# Exploring a nanobody's interface with a DUF4258 protein

The starting design is a 119-residue nanobody that lies against helices and loops of its target, a DUF4258 domain-containing protein from Sphingomonadaceae. Every structure here, and every gain, loss or tie, is a computational estimate rather than a measurement.

Target: MIGTHYAVNAPMTNHALCRQQQRSIPQAVIDALLDFGERRPAGDGAESVYFTKRTWRRFASYVGVAVKGFERYRSCYVIEARDGTIVTAAFRH

Starting nanobody: EVQLQESGGGLVQAGGSLRLSCAASGRTSSINYMGWFRQAPGKEREFVAEIKWSGGSTYYADSVKGRFTISRDNAKNTVYLQMNSLKPEDTAVYYCAAFVFRSGFAFYWGQGTQVTVSS

Here is the predicted structure of the unmutated complex.
Amino acid sequence: MIGTHYAVNAPMTNHALCRQQQRSIPQAVIDALLDFGERRPAGDGAESVYFTKRTWRRFASYVGVAVKGFERYRSCYVIEARDGTIVTAAFRH
Amino acid sequence: EVQLQESGGGLVQAGGSLRLSCAASGRTSSINYMGWFRQAPGKEREFVAEIKWSGGSTYYADSVKGRFTISRDNAKNTVYLQMNSLKPEDTAVYYCAAFVFRSGFAFYWGQGTQVTVSS
């Protein structure tokens, strides 16, 4: 099971997306997750997007030594709605 | 390839202000975001602020919101970090970062500039 809490069955609305994003996570990390991350269904057409060992290794090999500034963000995930809206961006534990 | 050079760090009393600059050179048209991170001794490097290169949208860590402002000067390929109401907790090496996603995925760091806030 990936992550401890995310709203798998919550209705997707424009109101929800802004309130759950702020965990001091840079937009560049969100974009990296969307490009490299593993995807799993999260209900109502939404997807959970996160790094696995394999996808982190692929990301790290692509950016090289610069990845050393981003290790804390390995535990980040996003919930992407059907329409592409980022509902959640947070650290998993 | 992108090169980044920070300047503007120094020693300042609590409550004071500093302005950091980061000049970008090289293939700067490929940059999607620029930003600032910081690293205090014994801590992991943490996000401070970023600006989207097209459109200029800004985004801040909660710990600096309302005190720090990121901005850019298109003519100089330069981003700034205006730091107001500085606290001892803001003491760190500040790193400029540039992020490229269009022609491959690449991240670039500057060498860092020390900011020290004395009480």

Numbering is sequential along each chain, not by an antibody scheme. The binder's CDR3 presents F99, F101, F105 and F107 to a largely nonpolar surface that includes the target's A28, A32, F59, V63 and F70. Binder Y33 hydrogen bonds to target D31, and binder E50 to the backbone of target Q27 and A28. Framework residues F37, E44, F47 and W109 extend the interface.

Each mutant is compared with the reference, the best design so far.

## F to M at position 99

Problem: Does F to M at position 99, in CDR3, make a better or a worse binder?

Solution: A worse one, by prediction. F99 rests against the target's A28 and F70, while the mutant cannot be placed reliably. Methionine is hydrophobic too, but its flexible chain may be a poor substitute for a flat ring.

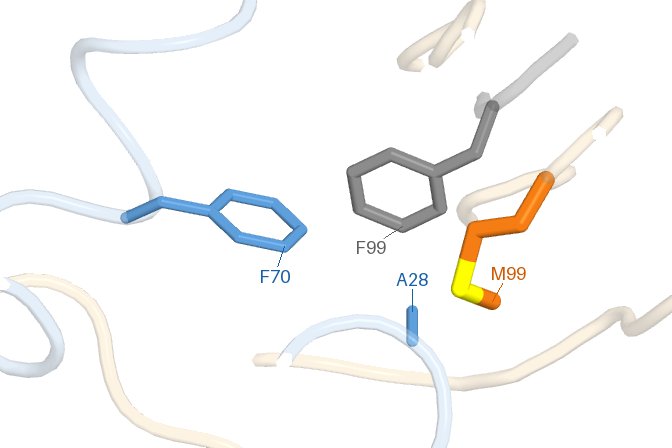
F to M at position 99 near target A28 and F70, with the old side chain gray, the new one orange and target residues blue. The close-ups each come from a single predicted structure, whose polar contacts are dashed; the text follows the consensus of the predictions, so the two can differ.

## F to H at position 107

Problem: What's the likely effect of F to H at position 107, in CDR3?

Solution: Likely a large loss in binding. F107 sits among the target's F59, V63 and F70, and histidine leaves the pose uncertain. Its smaller, polar ring probably suits these greasy neighbours poorly.

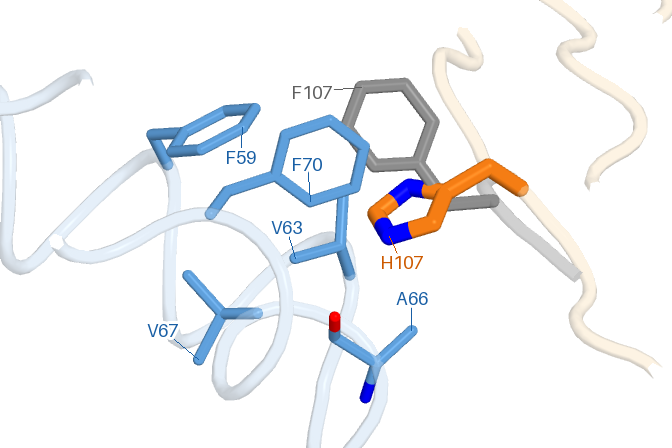
F to H at position 107, laid onto the reference pose near target F59, V63 and F70.

## F to Y at position 107

Problem: Would F to Y at position 107 count as affinity maturation?

Solution: No, predicted affinity erodes sharply. Tyrosine keeps the ring that meets target F59, V63 and F70, yet no dependable pose emerges. The added hydroxyl may lack room or a hydrogen-bonding partner.

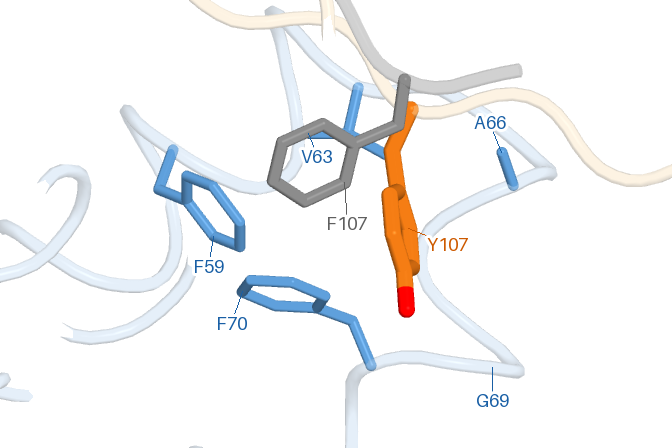
F to Y at position 107 beside target F59, V63 and F70.

## F to A at position 107

Problem: How would you describe the impact of F to A at position 107?

Solution: Strongly negative, most likely, and the binding mode becomes unclear. A methyl group presumably cannot fill the space between target F59, V63 and F70, so being nonpolar seems insufficient here.

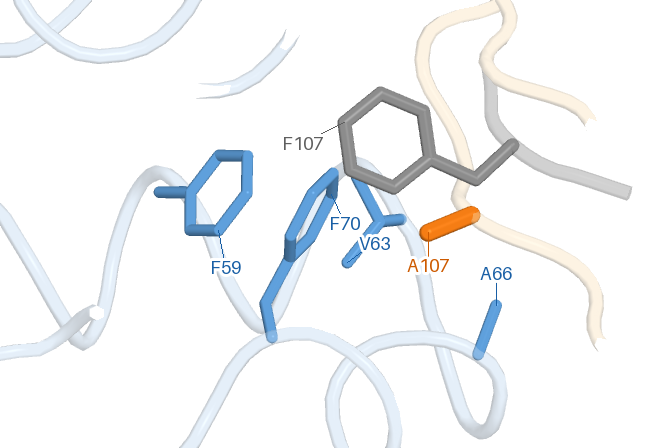
F to A at position 107 with target F59, V63, A66 and F70.

## Y to T at position 33

Problem: Is the binder better or worse with Y to T at position 33, in CDR1?

Solution: Far worse, as modelled. Y33 lies against target Q27 and D31 and hydrogen bonds to the latter, whereas the mutant has no trustworthy pose. Threonine keeps a hydroxyl but probably holds it too near the backbone to do the same job.

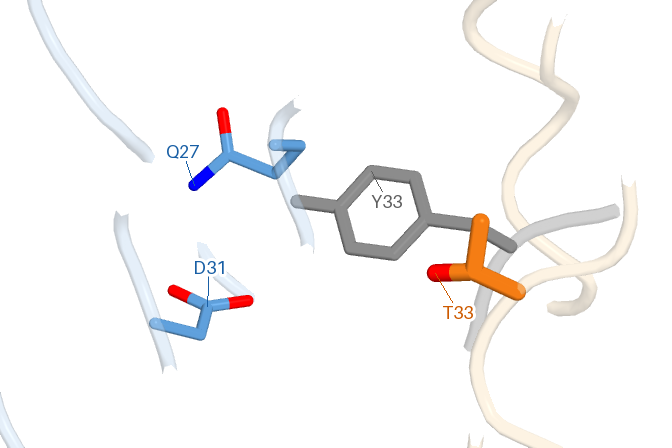
Y to T at position 33 near target Q27 and D31.

## F to N at position 107

Problem: What should we expect from F to N at position 107?

Solution: A steep drop in predicted binding, with the pose unresolved. Asparagine's small amide favours water or polar partners, and the side chains of target F59, V63 and F70 offer little in exchange.

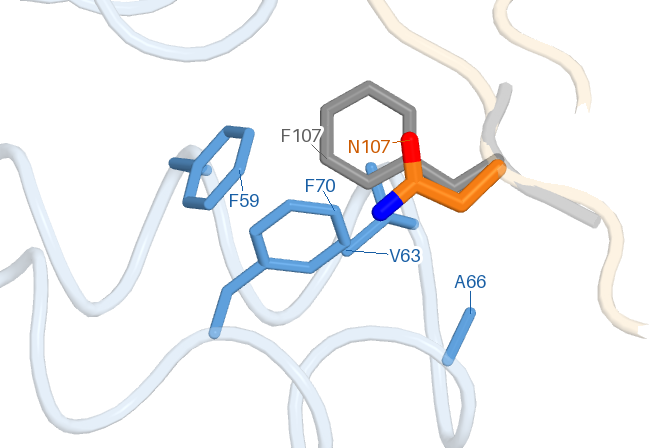
F to N at position 107, laid onto the reference pose beside target F59, V63 and F70.

## F to L at position 105

Problem: Does F to L at position 105, in CDR3, mature affinity?

Solution: No, computed affinity falls steeply. F105 touches the target's A32, F36 and Y62, while the leucine mutant lacks a credible pose. A branched side chain may fit these aromatic neighbours less well than a ring does.

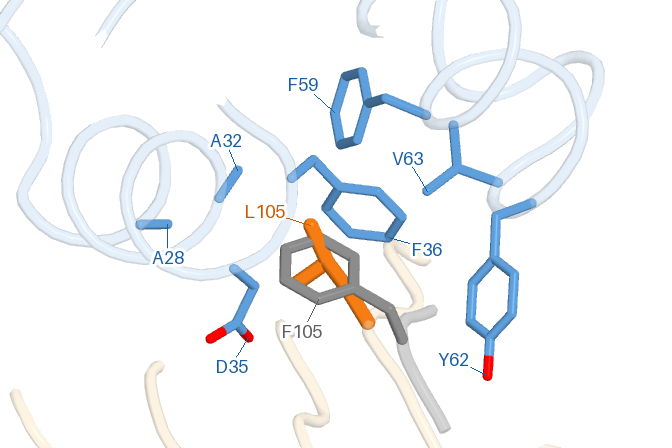
F to L at position 105, laid onto the reference pose near target A32, F36 and Y62.

## F to S at position 105

Problem: What impact does F to S at position 105 have on binding?

Solution: Negative, most likely. Serine removes the ring that meets target A32, F36 and Y62, and the pose is again doubtful. The contacts do not explain why it fares less badly than leucine.

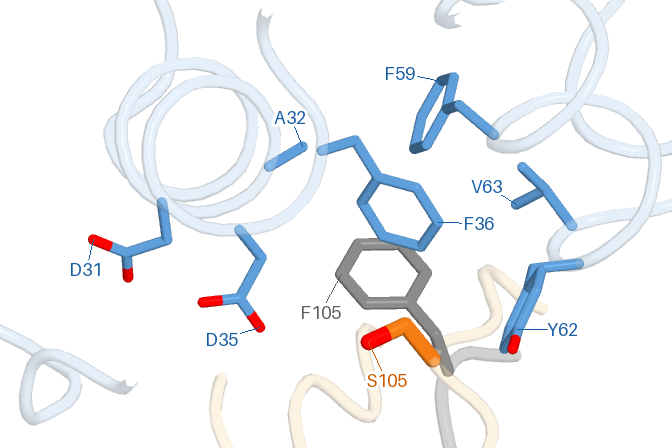
F to S at position 105 with target A32, F36 and Y62.

## Y to L at position 59

Problem: Does Y to L at position 59, in CDR2, give a better or a worse binder?

Solution: A better one, by prediction. Y59 only grazes target Q27, whereas L59 settles against target Q20 and Q21. Binder E46 also gains contact with target R72. The shorter side chain may let this edge of the interface sit more snugly. This mutant becomes the reference.

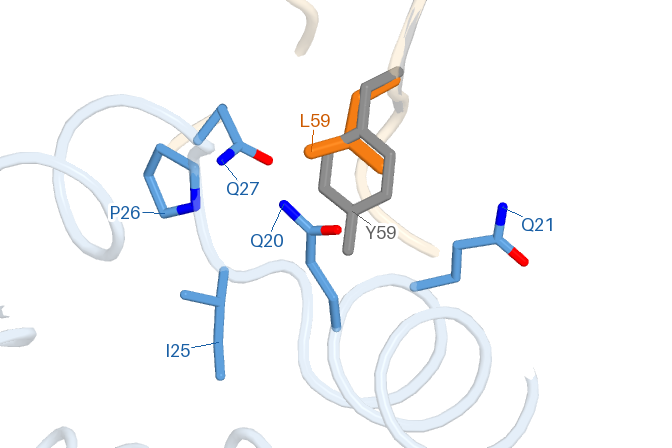
Y to L at position 59 near target Q20, Q21 and Q27, with the old binder laid onto the new pose.

## Y to W at position 33

Problem: What's the likely effect of Y to W at position 33?

Solution: Likely a large loss in binding. In the reference, Y33 touches target Q27 and hydrogen bonds to D31, but with tryptophan the complex cannot be modelled convincingly. The indole is bulkier and carries its donor in a different place, which may spoil the fit.

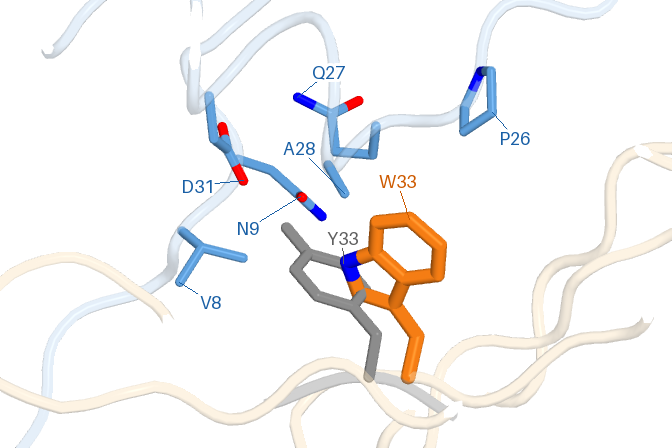
Y to W at position 33 beside target Q27 and D31.

## F to L at position 99

Problem: Would F to L at position 99 be an affinity-maturing substitution?

Solution: No, expected affinity drops sharply. Replacing the ring that meets target A28 and F70 leaves no reliable pose. Together with methionine, this suggests that the position needs aromatic shape as well as hydrophobicity.

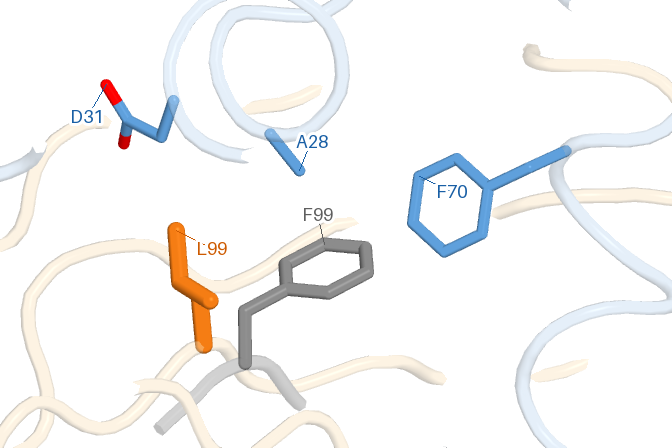
F to L at position 99 near target A28, D31 and F70.

## Y to L at position 33

Problem: How would you describe the impact of Y to L at position 33?

Solution: Strongly negative, most likely, with an uncertain pose. Leucine offers no ring to target Q27 and no hydrogen bond donor to D31. Given the threonine and tryptophan results, tyrosine's particular combination of shape and hydroxyl seems to matter.

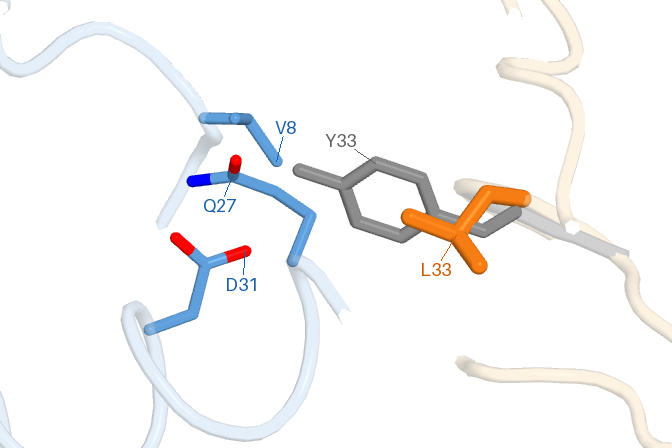
Y to L at position 33, laid onto the reference pose near target Q27 and D31.

## F to D at position 107

Problem: Is the binder better or worse with F to D at position 107?

Solution: Far worse, as computed. F107 contacts target F59 and F70 in the current reference, and the aspartate mutant finds no convincing pose. Burying a charge against those rings would probably be costly.

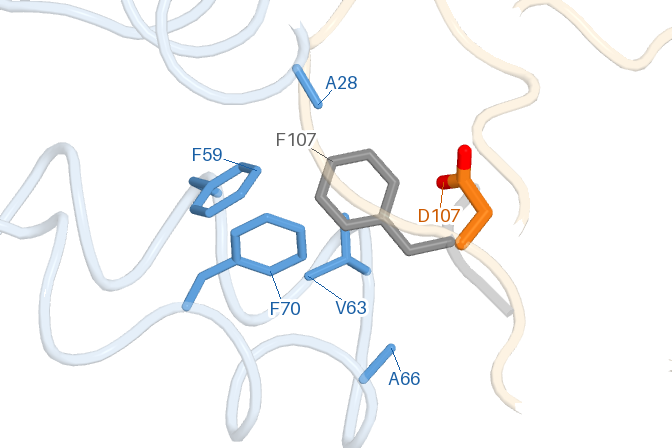
F to D at position 107, laid onto the reference pose beside target F59 and F70.

## F to Y at position 105

Problem: What should we expect from F to Y at position 105?

Solution: Likely no real change in binding. In the reference, F105 touches target D31, A32, D35, F36, F59 and Y62. Y105 keeps D35, F36 and Y62, adds V8 and hydrogen bonds to D35, but lets go of the rest. The gains and losses may simply cancel, and the reference stays.

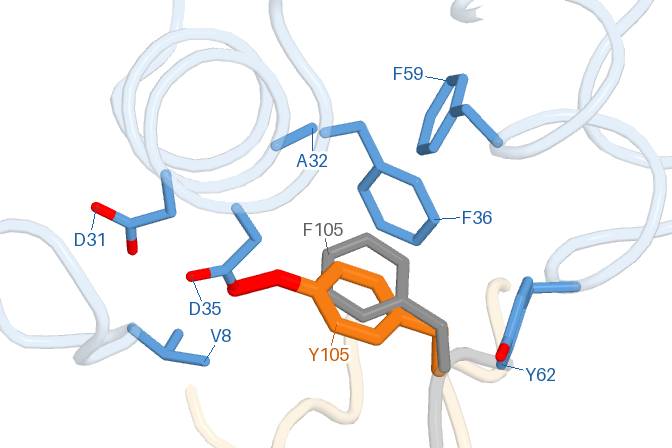
F to Y at position 105 with target V8, D35, F36 and Y62.

## F to Y at position 101

Problem: Does F to Y at position 101, in CDR3, mature affinity?

Solution: Yes, predicted affinity rises. F101 rests on target A28 and D31, while Y101 touches V8, D31 and D35 and hydrogen bonds to D35. A hydroxyl plausibly suits this acidic patch, enough to outweigh binder F99 losing contact with target F70. The new reference carries L59 and Y101.

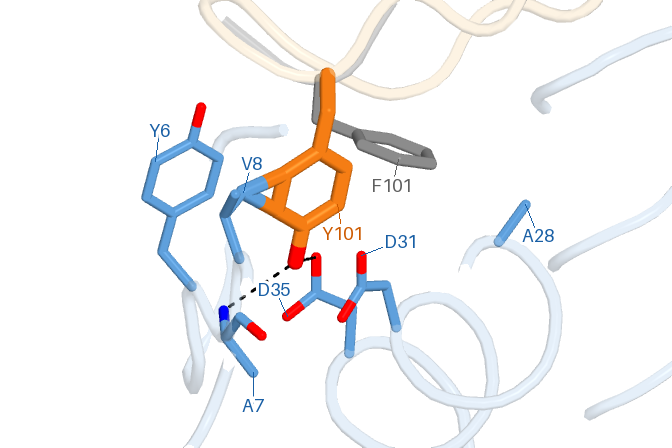
F to Y at position 101 near target V8, A28, D31 and D35.

## F to Y at position 99

Problem: What impact does F to Y at position 99 have on binding?

Solution: Strongly positive, most likely. F99 now touches only target A28, whereas Y99 meets Q27, A28 and D31 and hydrogen bonds to D31. Unlike methionine and leucine, tyrosine keeps the ring and adds a partner for the acid, which may explain the difference.

The pose also shifts. Binder Y33 gains target H15, binder L59 trades target Q20 and Q21 for R23, and binder F37 leaves target F70. Binder K65 comes near target R23, a potentially repulsive pairing of positive charges. The gain may therefore reflect the whole rearrangement. Y99 joins L59 and Y101 in the reference.

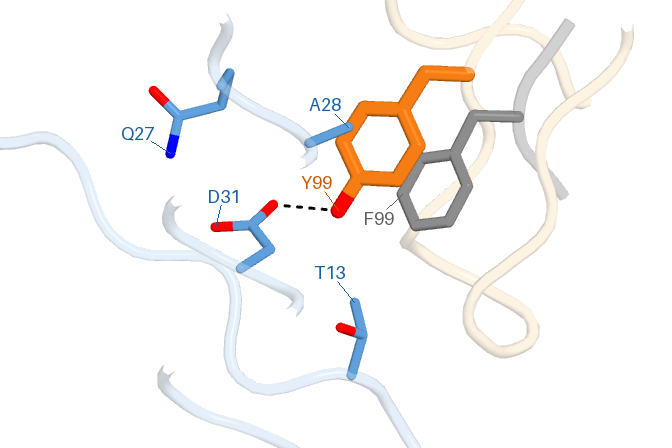
F to Y at position 99 beside target T13, Q27, A28 and D31.

## F to P at position 105

Problem: Does F to P at position 105 make a better or a worse binder?

Solution: A worse one, by prediction. In the shifted pose, F105 spans target A28, A32, F59 and V63, while P105 reaches only Y62. Binder Y33, K65 and Y101 also lose their respective contacts with target H15, R23 and T13. Proline removes the aromatic surface and restricts the backbone, which may disturb the loop.

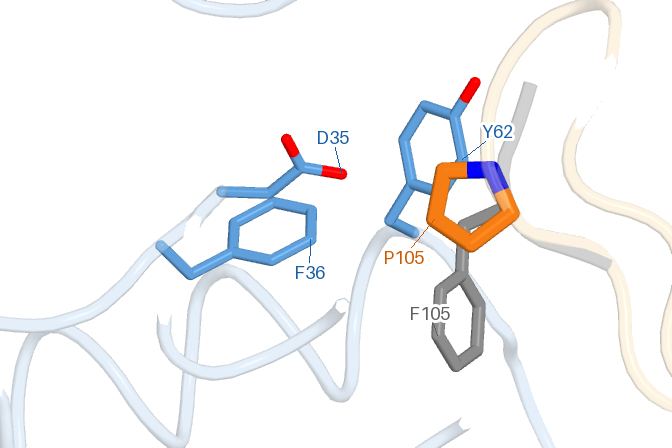
F to P at position 105 near target D35, F36 and Y62, with the old binder laid onto the new pose.

## What this target wants from a binder

The best design combines Y to L at position 59, F to Y at position 101 and F to Y at position 99. It has a confidently modelled interface and is predicted to bind far better than the starting nanobody.

Final nanobody: EVQLQESGGGLVQAGGSLRLSCAASGRTSSINYMGWFRQAPGKEREFVAEIKWSGGSTLYADSVKGRFTISRDNAKNTVYLQMNSLKPEDTAVYYCAAYVYRSGFAFYWGQGTQVTVSS

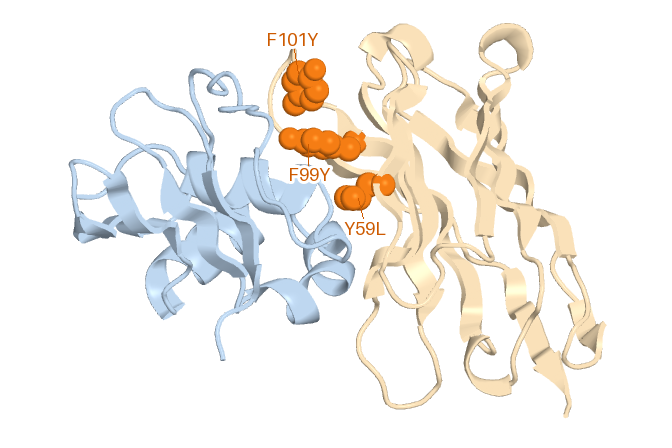
The final complex, with the target pale blue, the binder pale orange and the side chains that differ from the start as orange spheres.

The predictions favor aromatic rings against the target's nonpolar surface. Binder position 107, ending up against target A28 and F70, prefers phenylalanine to every replacement tried. Position 105, over target A28, A32, F59 and V63, also suits phenylalanine, with tyrosine comparable before the pose shifts.

Near the target's polar residues, the predictions favor tyrosine at binder positions 33, 99 and 101. In the final pose Y99 holds the hydrogen bond to target D31, Y33 lies against H15 and Q27, and Y101 against T13 and H15. The earlier bonds from Y33 and Y101 are absent, so those bonds alone may not explain the preference. At position 59, leucine is favored over tyrosine.

Binder F47, E50 and W109 hydrogen bond to the target's backbone in both the starting and final designs, though none is tested by substitution. The changes to avoid, by these predictions, are a smaller or more polar side chain at 107, loss of the ring at 99 or 105, and threonine, leucine or tryptophan at 33.